# Side-chain changes in a minibinder against an MPN domain-containing protein

The target is an MPN domain-containing protein.

Target sequence: MSEEVRREKMQCKLTQYVVKRDMKFMTVQESTGEKINSFRKVYELMKPEAAIDRECVWVLHLNSHLELIEKELVSMGDVSASIVHPREVFKKAILHSSSQIVVVHNHPSGDFLPSVEDKDVAKRLYKAGEIIGIPLADFMVISTKGFFSFANEGMLEQQ

Starting binder sequence: VLSEKELLKYQKKNFSRFLARFYKQISESIGGKKDPLADLAQKALKEMKSAKSSRELEKFFDDFLDDLLDLIEQ

Structure prediction before any mutation:
């Protein structure tokens, strides 16, 4: 029998960017981190991931002090509504008592303007967050050339 | 690593706390009137009390979130 302390391994469908959920890792990181209270701090944190040669989507789970609880890889692939499911995003947020979330999506092409699909997913996550009571604080598209913050551009509430 | 029993307790605690706050928020918004969102929360609270395993609990909560999201998108 294994006596390893494990919670649950989360695997995306792509083998290259498997993410393990590990409470030990989150606890250590949160105890030393700064507050994630601006889109620039989000970009600084996530900038290394902009260089990944696949489209990926992460959820940053924040506590009531705006400290990072977990950086969760939720997708390696296209940002379609069928791939980034609000159910899965908010189930994890609820389980960890997240106060709010930030979604970060990279474009390997270098373009950082949101696609139609990015806008649709952002709208759905925003609406669900308002009803569930765990707001989507921002949706950010990042690339090696820059970033786009829906919150900064006034687009989180747009239809 | 949490045991099966510890995982179930952890999940029940966090999901129940969420459902209670969610129900309170909806009830305050509608002033006690009948509402599909409030009915969903009450159903989920009842089902969670009956859950005997982590798998069963997750299924009930997945069903709750699916139903909630369907109502939101109408």
């Amino acid at each position: 029998m294994s006596e390893e302390v494990r919670r649950e391994k989360m695997q995306c469908k792509l083998t290259q960017y498997v993410v393990k959920r590990d409470m030990k890792f989150m606890t250590v990181q949160e105890s030393t981190g700064e507050k994630i209270n601006s889109f620039r701090k989000v970009y600084e944190l996530m900038k290394p991931e902009a260089a990944i040669d696949r489209e990926c989507v992460w959820v940053l789970h924040l506590n009531s002090h705006l400290e990072l609880i977990e950086k969760e890889l939720v997708s390696m692939g296209d940002v379609s509504a069928s791939i980034v499911h609000p159910r899965e995003v908010f189930k994890k947020a609820i389980l960890h008592s997240s106060s709010q979330i930030v979604v970060v999506h990279n474009h390997p092409s270098g373009d950082f303007l949101p696609s139609v699909e990015d806008k649709d997913v952002a709208k759905r996550l925003y609406k669900a967050g308002e009803i569930i009571g765990i707001p989507l604080a921002d949706f950010m598209v990042i690339s090696t050339k820059g970033f786009f913050s829906f919150a900064n551009e006034g687009m989180l509430e747009q239809q | 690593v949490l045991s099966e029993k510890e995982l179930l307790k952890y999940q029940k605690k966090n999901f129940s706390r969420f459902l209670a706050r969610f129900y309170k928020q909806i009830s305050e918004s509608i002033g006690g009137k009948k509402d599909p969102l409030a009915d969903l929360a009450q159903k989920a609270l009842k089902e969670m009390k009956s859950a005997k395993s982590s798998r069963e609990l997750e299924k009930f909560f997945d069903d709750f979130l699916d139903d909630l999201l369907d109502l939101i998108e109408q």

All structures and changes in binding described here are computed predictions, not measurements.

## 1. Y10R, F18E

If tested, Y10R with F18E should come out far behind the starting binder, which remains the working design. In the binder's first helix, Y10 rests against target L95 and hydrogen-bonds to its backbone, while F18 lies on target I94 and I132. The mutant cannot be placed reliably, plausibly because charged side chains suit this hydrophobic surface poorly.

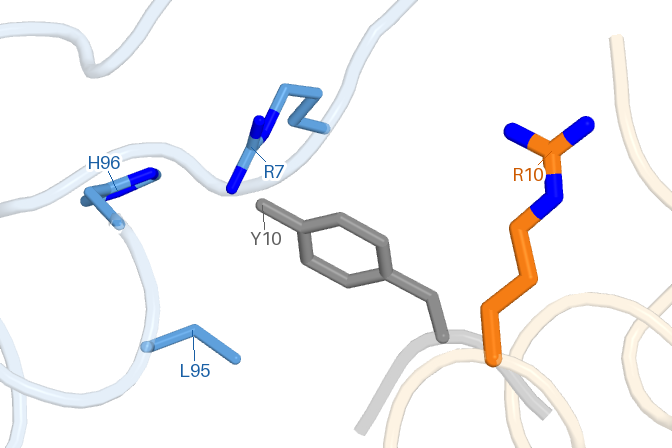
Y10R laid onto the earlier pose near target R7, L95 and H96, with the old side chain gray, the new one orange and target residues blue. Each close-up shows one of several predicted models, with close polar atoms joined by dashes; the discussion ignores those that don't recur across predictions.

## 2. V1A, F18K, F61R

Swapped into the working design, V1A, F18K and F61R are predicted to impair binding severely. Binder V1 has no stable contact, but F18 and third-helix F61 both cover target I94. Again no dependable pose emerges, and the likely cause is charge replacing the rings around that isoleucine.

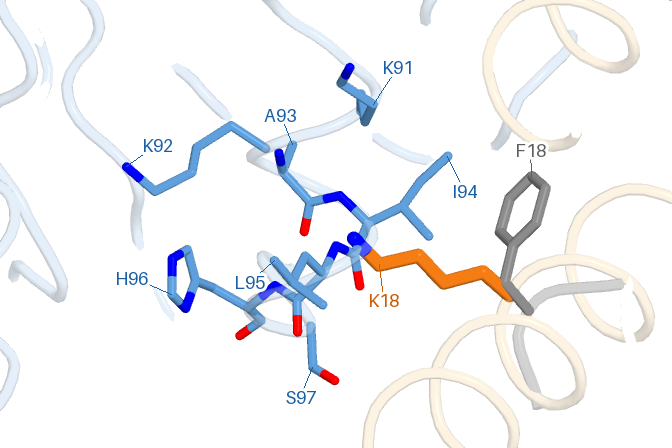
F18K laid onto the earlier pose, with target residues K91 through S97.

## 3. V1S, F15M, F18W

Computationally, the binder carrying V1S, F15M and F18W binds far less favorably than the working design. The pose shifts, and binder M15 keeps target L95 but loses I94. W18 retains both target isoleucines and adds a hydrogen bond to the I132 backbone, while S1 stays off the interface. These modest differences do not fully explain so large a drop.

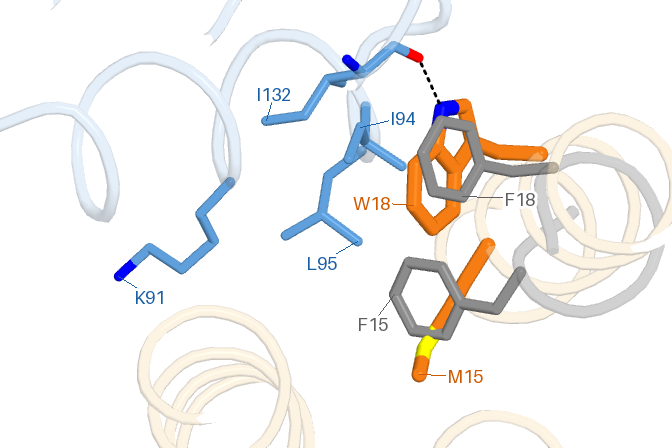
F18W and F15M with target K91, I94, L95 and I132.

## 4. F18W, D62L

The expected effect of F18W with D62L on affinity is detrimental. Binder W18 again bonds to the backbone of target I132. In the third helix, L62 lies against target R87, E88 and K91, removing both the aspartate's salt bridge to K91 and its like-charge approach to E88. The binder shifts, and its F15, R17 and L68 lose contacts, which may outweigh the gains.

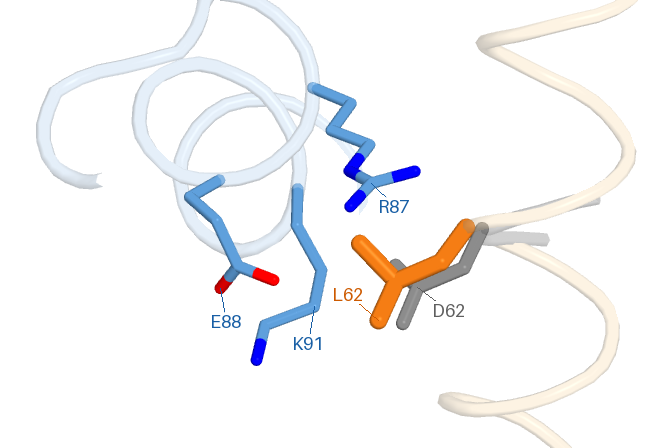
D62L with target R87, E88 and K91, the old binder laid onto the new pose.

## 5. Q11Y, I26Q, F61V

If Q11Y, I26Q and F61V are tested together, they should come out ahead, and this mutant becomes the working design. Binder Y11 settles against target L95, which the glutamine only grazed, and Q26 brushes target I131. The smaller V61 reaches target K91 and L95 as well as I94 in a shifted pose. Fuller hydrophobic cover of L95 may help, although no change is isolated.

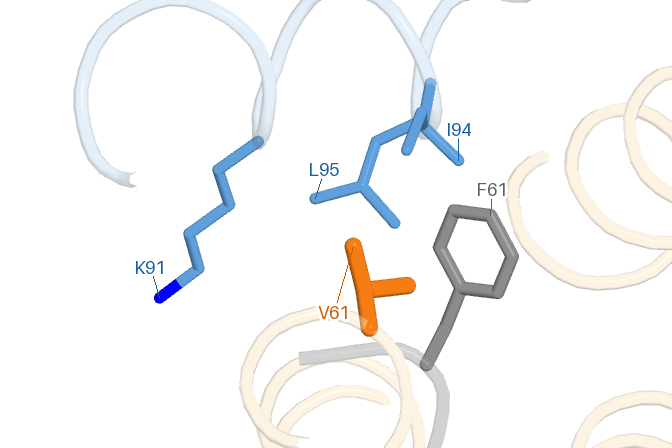
F61V with target K91, I94 and L95.

## 6. F22M, I72V

Introducing F22M and I72V is predicted to weaken binding. Binder F22 sits against target I132, which the flexible methionine hardly reaches, while V72 preserves the contact with target I131. Binder E58 also loses its salt bridge to target K91. Thinner packing on I132 is a plausible cost.

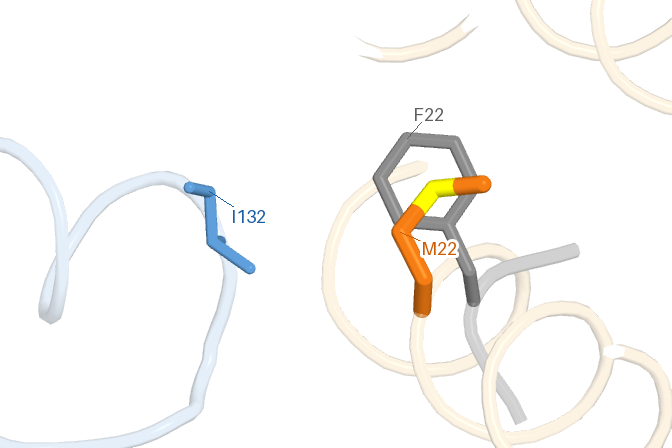
F22M with target I132, the old binder laid onto the new pose.

## 7. F22Y, Q25Y, D70E

In the model, the binder carrying F22Y, Q25Y and D70E compares unfavorably with the working design. Binder Y22 only skims target I131 and I132, Y25 grazes target E130 instead of G133, and E70 makes no lasting contact. The salt bridge from binder E58 is lost again. Both replacements of F22 loosen its contact, suggesting that phenylalanine fits best.

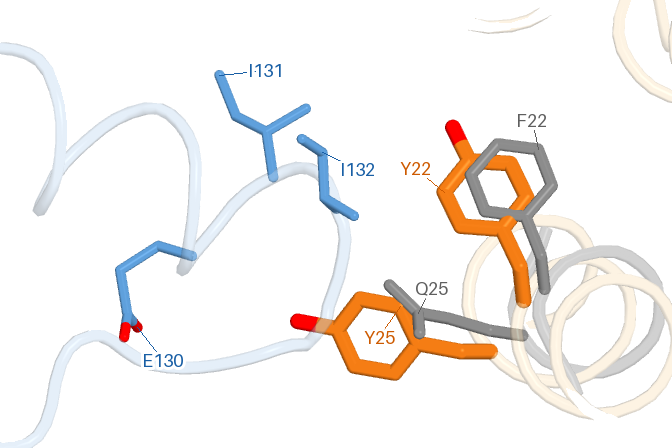
F22Y and Q25Y with target E130, I131 and I132, the old binder laid onto the new pose.

## 8. F15Y, E73Y

No effect on affinity is expected from F15Y with E73Y, and neither is kept. Binder Y15 holds target I94 as the phenylalanine does. Near the binder's C-terminus, Y73 creates a hydrogen bond to the backbone of target R124, but the pose shifts and no net benefit appears.

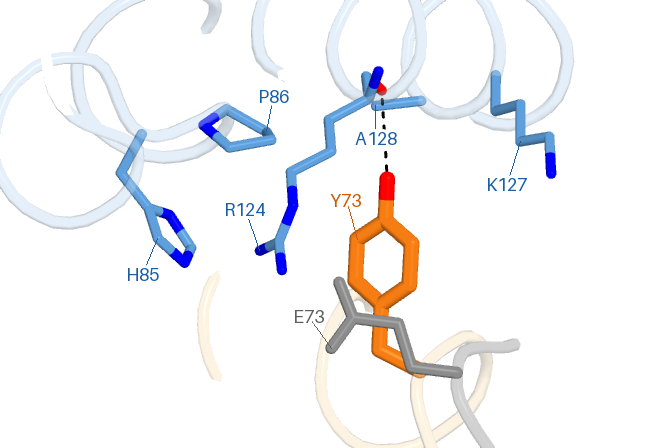
E73Y with target H85, P86, R124, K127 and A128.

## 9. Q26K, V61W, L69W

If tested, the Q26K, V61W and L69W mutant should fall behind the working design. Binder K26 bonds to the backbone of target I131, W61 keeps the valine's partners, and W69 spreads over target H85, P86, R87 and A128. However, the pose moves and binder E58 leaves target K91 and L95. The bulky indoles may displace the third helix.

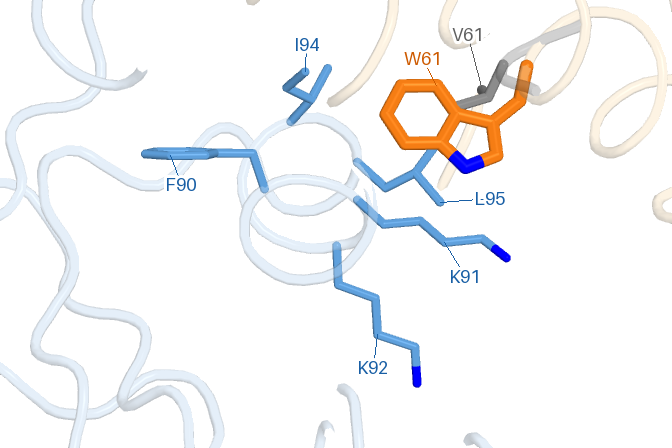
V61W with target F90, K91, K92, I94 and L95, the old binder laid onto the new pose.

## 10. E6Q, R17L, D66R

Placed in the working design, E6Q, R17L and D66R leave predicted binding about the same and are not retained. Binder Q6 stays out of contact, and L17 trades a faint touch on target S97 for packing against V18. R66 replaces a salt bridge to target R87 with a like-charge pairing. The hydrophobic gain may offset this, or the bridge may matter little.

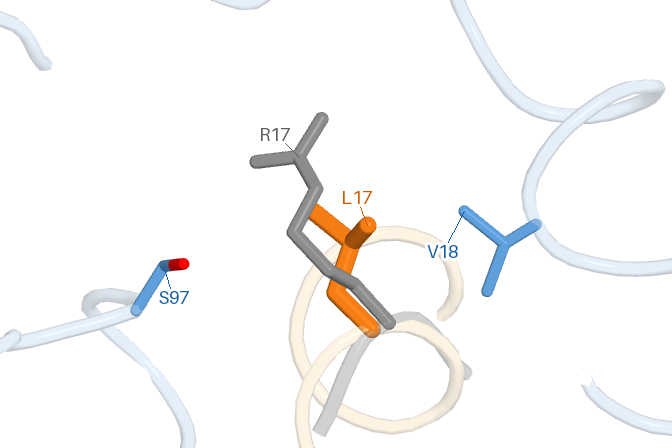
R17L with target V18 and S97, the old binder laid onto the new pose.

## 11. N14G, L65F

Computationally, the binder with N14G and L65F performs comparably to the working design, which stands. Glycine removes binder N14's hydrogen bond to the backbone of target L95. F65 keeps target R87 and I132 and gains P86, but gives up F90, K91 and I94. New contacts elsewhere, including binder Y23 on target L14, may compensate. The E58 salt bridge also disappears, so it seems dispensable.

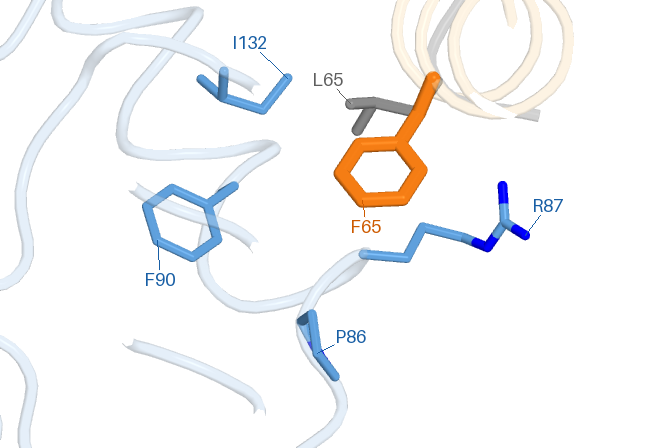
L65F with target P86, R87, F90 and I132, the old binder laid onto the new pose.

## 12. Y11M, K13Q, F18I

The predicted effect of Y11M, K13Q and F18I on affinity is unfavorable. Binder M11 still meets target L95, and position 13 remains out of contact. I18 keeps only target I134, losing I94 and I132 as the pose shifts. A branched side chain is probably too short to span this patch as a ring does.

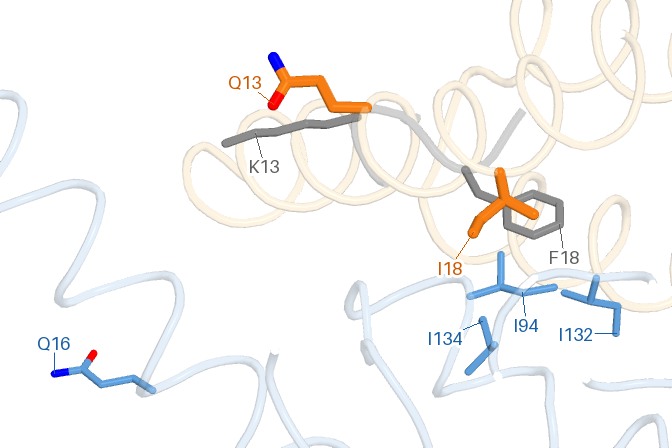
F18I and K13Q with target Q16, I94, I132 and I134.

## 13. K13R, L65A

If K13R and L65A are tested, they should trail the working design. Binder R13 gains a salt bridge to target D22 and lies against F25. Binder L65 contacts target R87, F90, K91, I94 and I132, whereas alanine reaches only R87. The new charge pair apparently cannot make up for the lost hydrophobic packing.

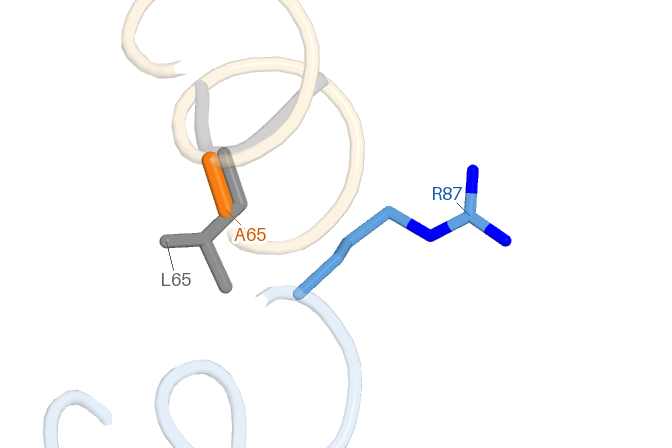
L65A with target R87, the old binder laid onto the new pose.

## 14. Y11Q, F18W

Swapped in together, Y11Q and F18W do not appreciably alter predicted binding, so the working design stays. The restored binder Q11 contacts target L95 and hydrogen-bonds to H96. W18 exchanges contact with target I134 for the backbone bond to I132. Binder Y10 loses its own bond to target H96, and gains and losses seem to balance.

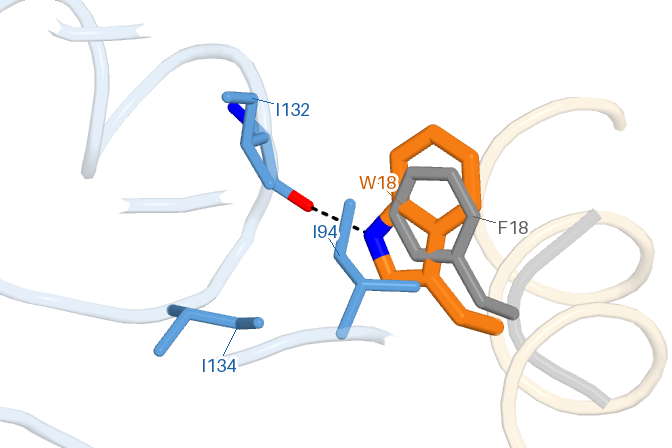
F18W with target I94, I132 and I134, the old binder laid onto the new pose.

## 15. F18W, D62A

In the model, the binder carrying F18W and D62A binds more favorably and becomes the working design. Binder W18 covers target I94 and I132, with its indole able to donate the backbone hydrogen bond. A62 gives up the salt bridge to target K91 but fits against R87 and K91. Binder Y23 gains target L14, while G31 and D35 reach target R7. A small residue at 62 may allow a closer fit than leucine does in mutant 4, although the backgrounds differ and neither change is tested alone.

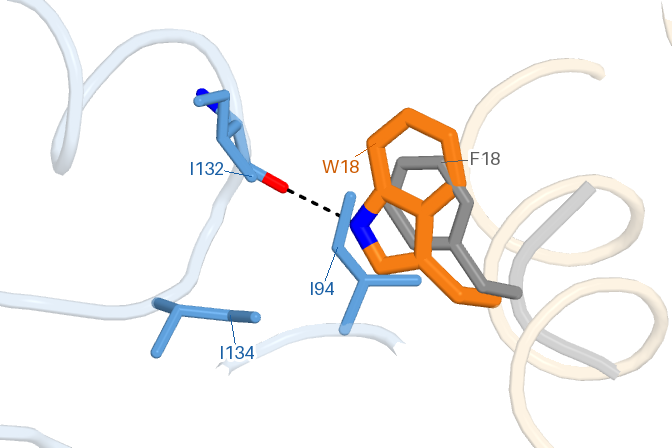
F18W with target I94, I132 and I134, the old binder laid onto the new pose.

## 16. G31P, E73N

G31P with E73N has no expected effect on affinity and is not adopted. Proline in the binder's loop removes the backbone hydrogen bond from G31 to target R7, but neighboring I30 forms one instead, possibly compensating. Binder N73 only brushes target I131.

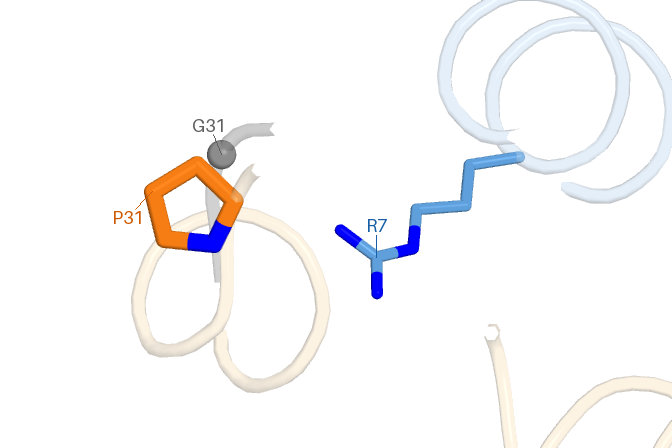
G31P with target R7.

## 17. A20T, R55A, E73N

If tested, A20T, R55A and E73N should come out level with the working design, which is retained. Binder T20 loses the alanine's backbone bond to target Q11 and its packing against L14. Position 55 stays off the interface, and N73 again grazes target I131. The lost contacts appear to carry little weight.

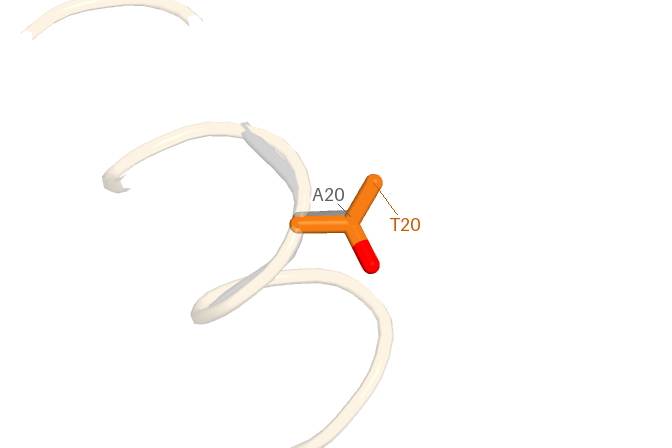
A20T, with the old binder laid onto the new pose and no target residue close enough to draw.

## The final design and what the target favors

The best design is mutant 15, which carries Q11Y, F18W, I26Q, F61V and D62A and is predicted to bind far better than the starting binder.

Final sequence: VLSEKELLKYYKKNFSRWLARFYKQQSESIGGKKDPLADLAQKALKEMKSAKSSRELEKFVADFLDDLLDLIEQ

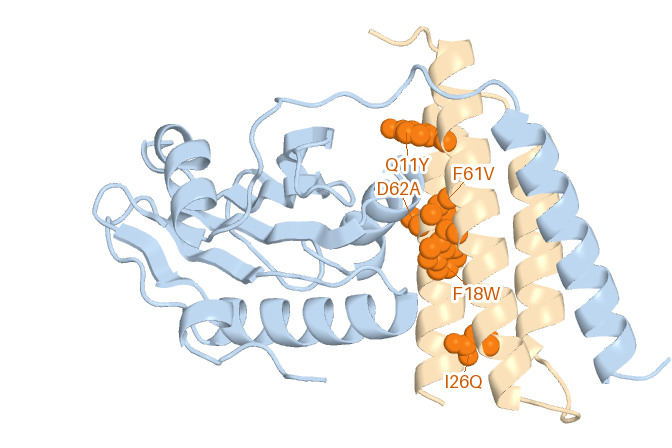
The final complex, with the target pale blue, the binder pale orange and side chains that differ from the start as orange spheres.

The predictions favor hydrophobic cover of target I94, L95 and I132. Binder position 18 suits an aromatic ring, with tryptophan adding a backbone hydrogen bond, and position 65 suits leucine or phenylalanine. Phenylalanine is preferred at 22, while the best design pairs tyrosines at 10 and 11 with compact valine and alanine at 61 and 62. Binder Y23 and the following loop extend the interface to the target's first helix, around R7 and L14.

The computed results argue against charge at binder positions 10, 18 and 61, shrinking 18 or 65, and tryptophans at 61 and 69 together. Added hydrogen bonds or salt bridges at the rim do not reliably help. Because every mutant combines changes, these preferences remain inferences.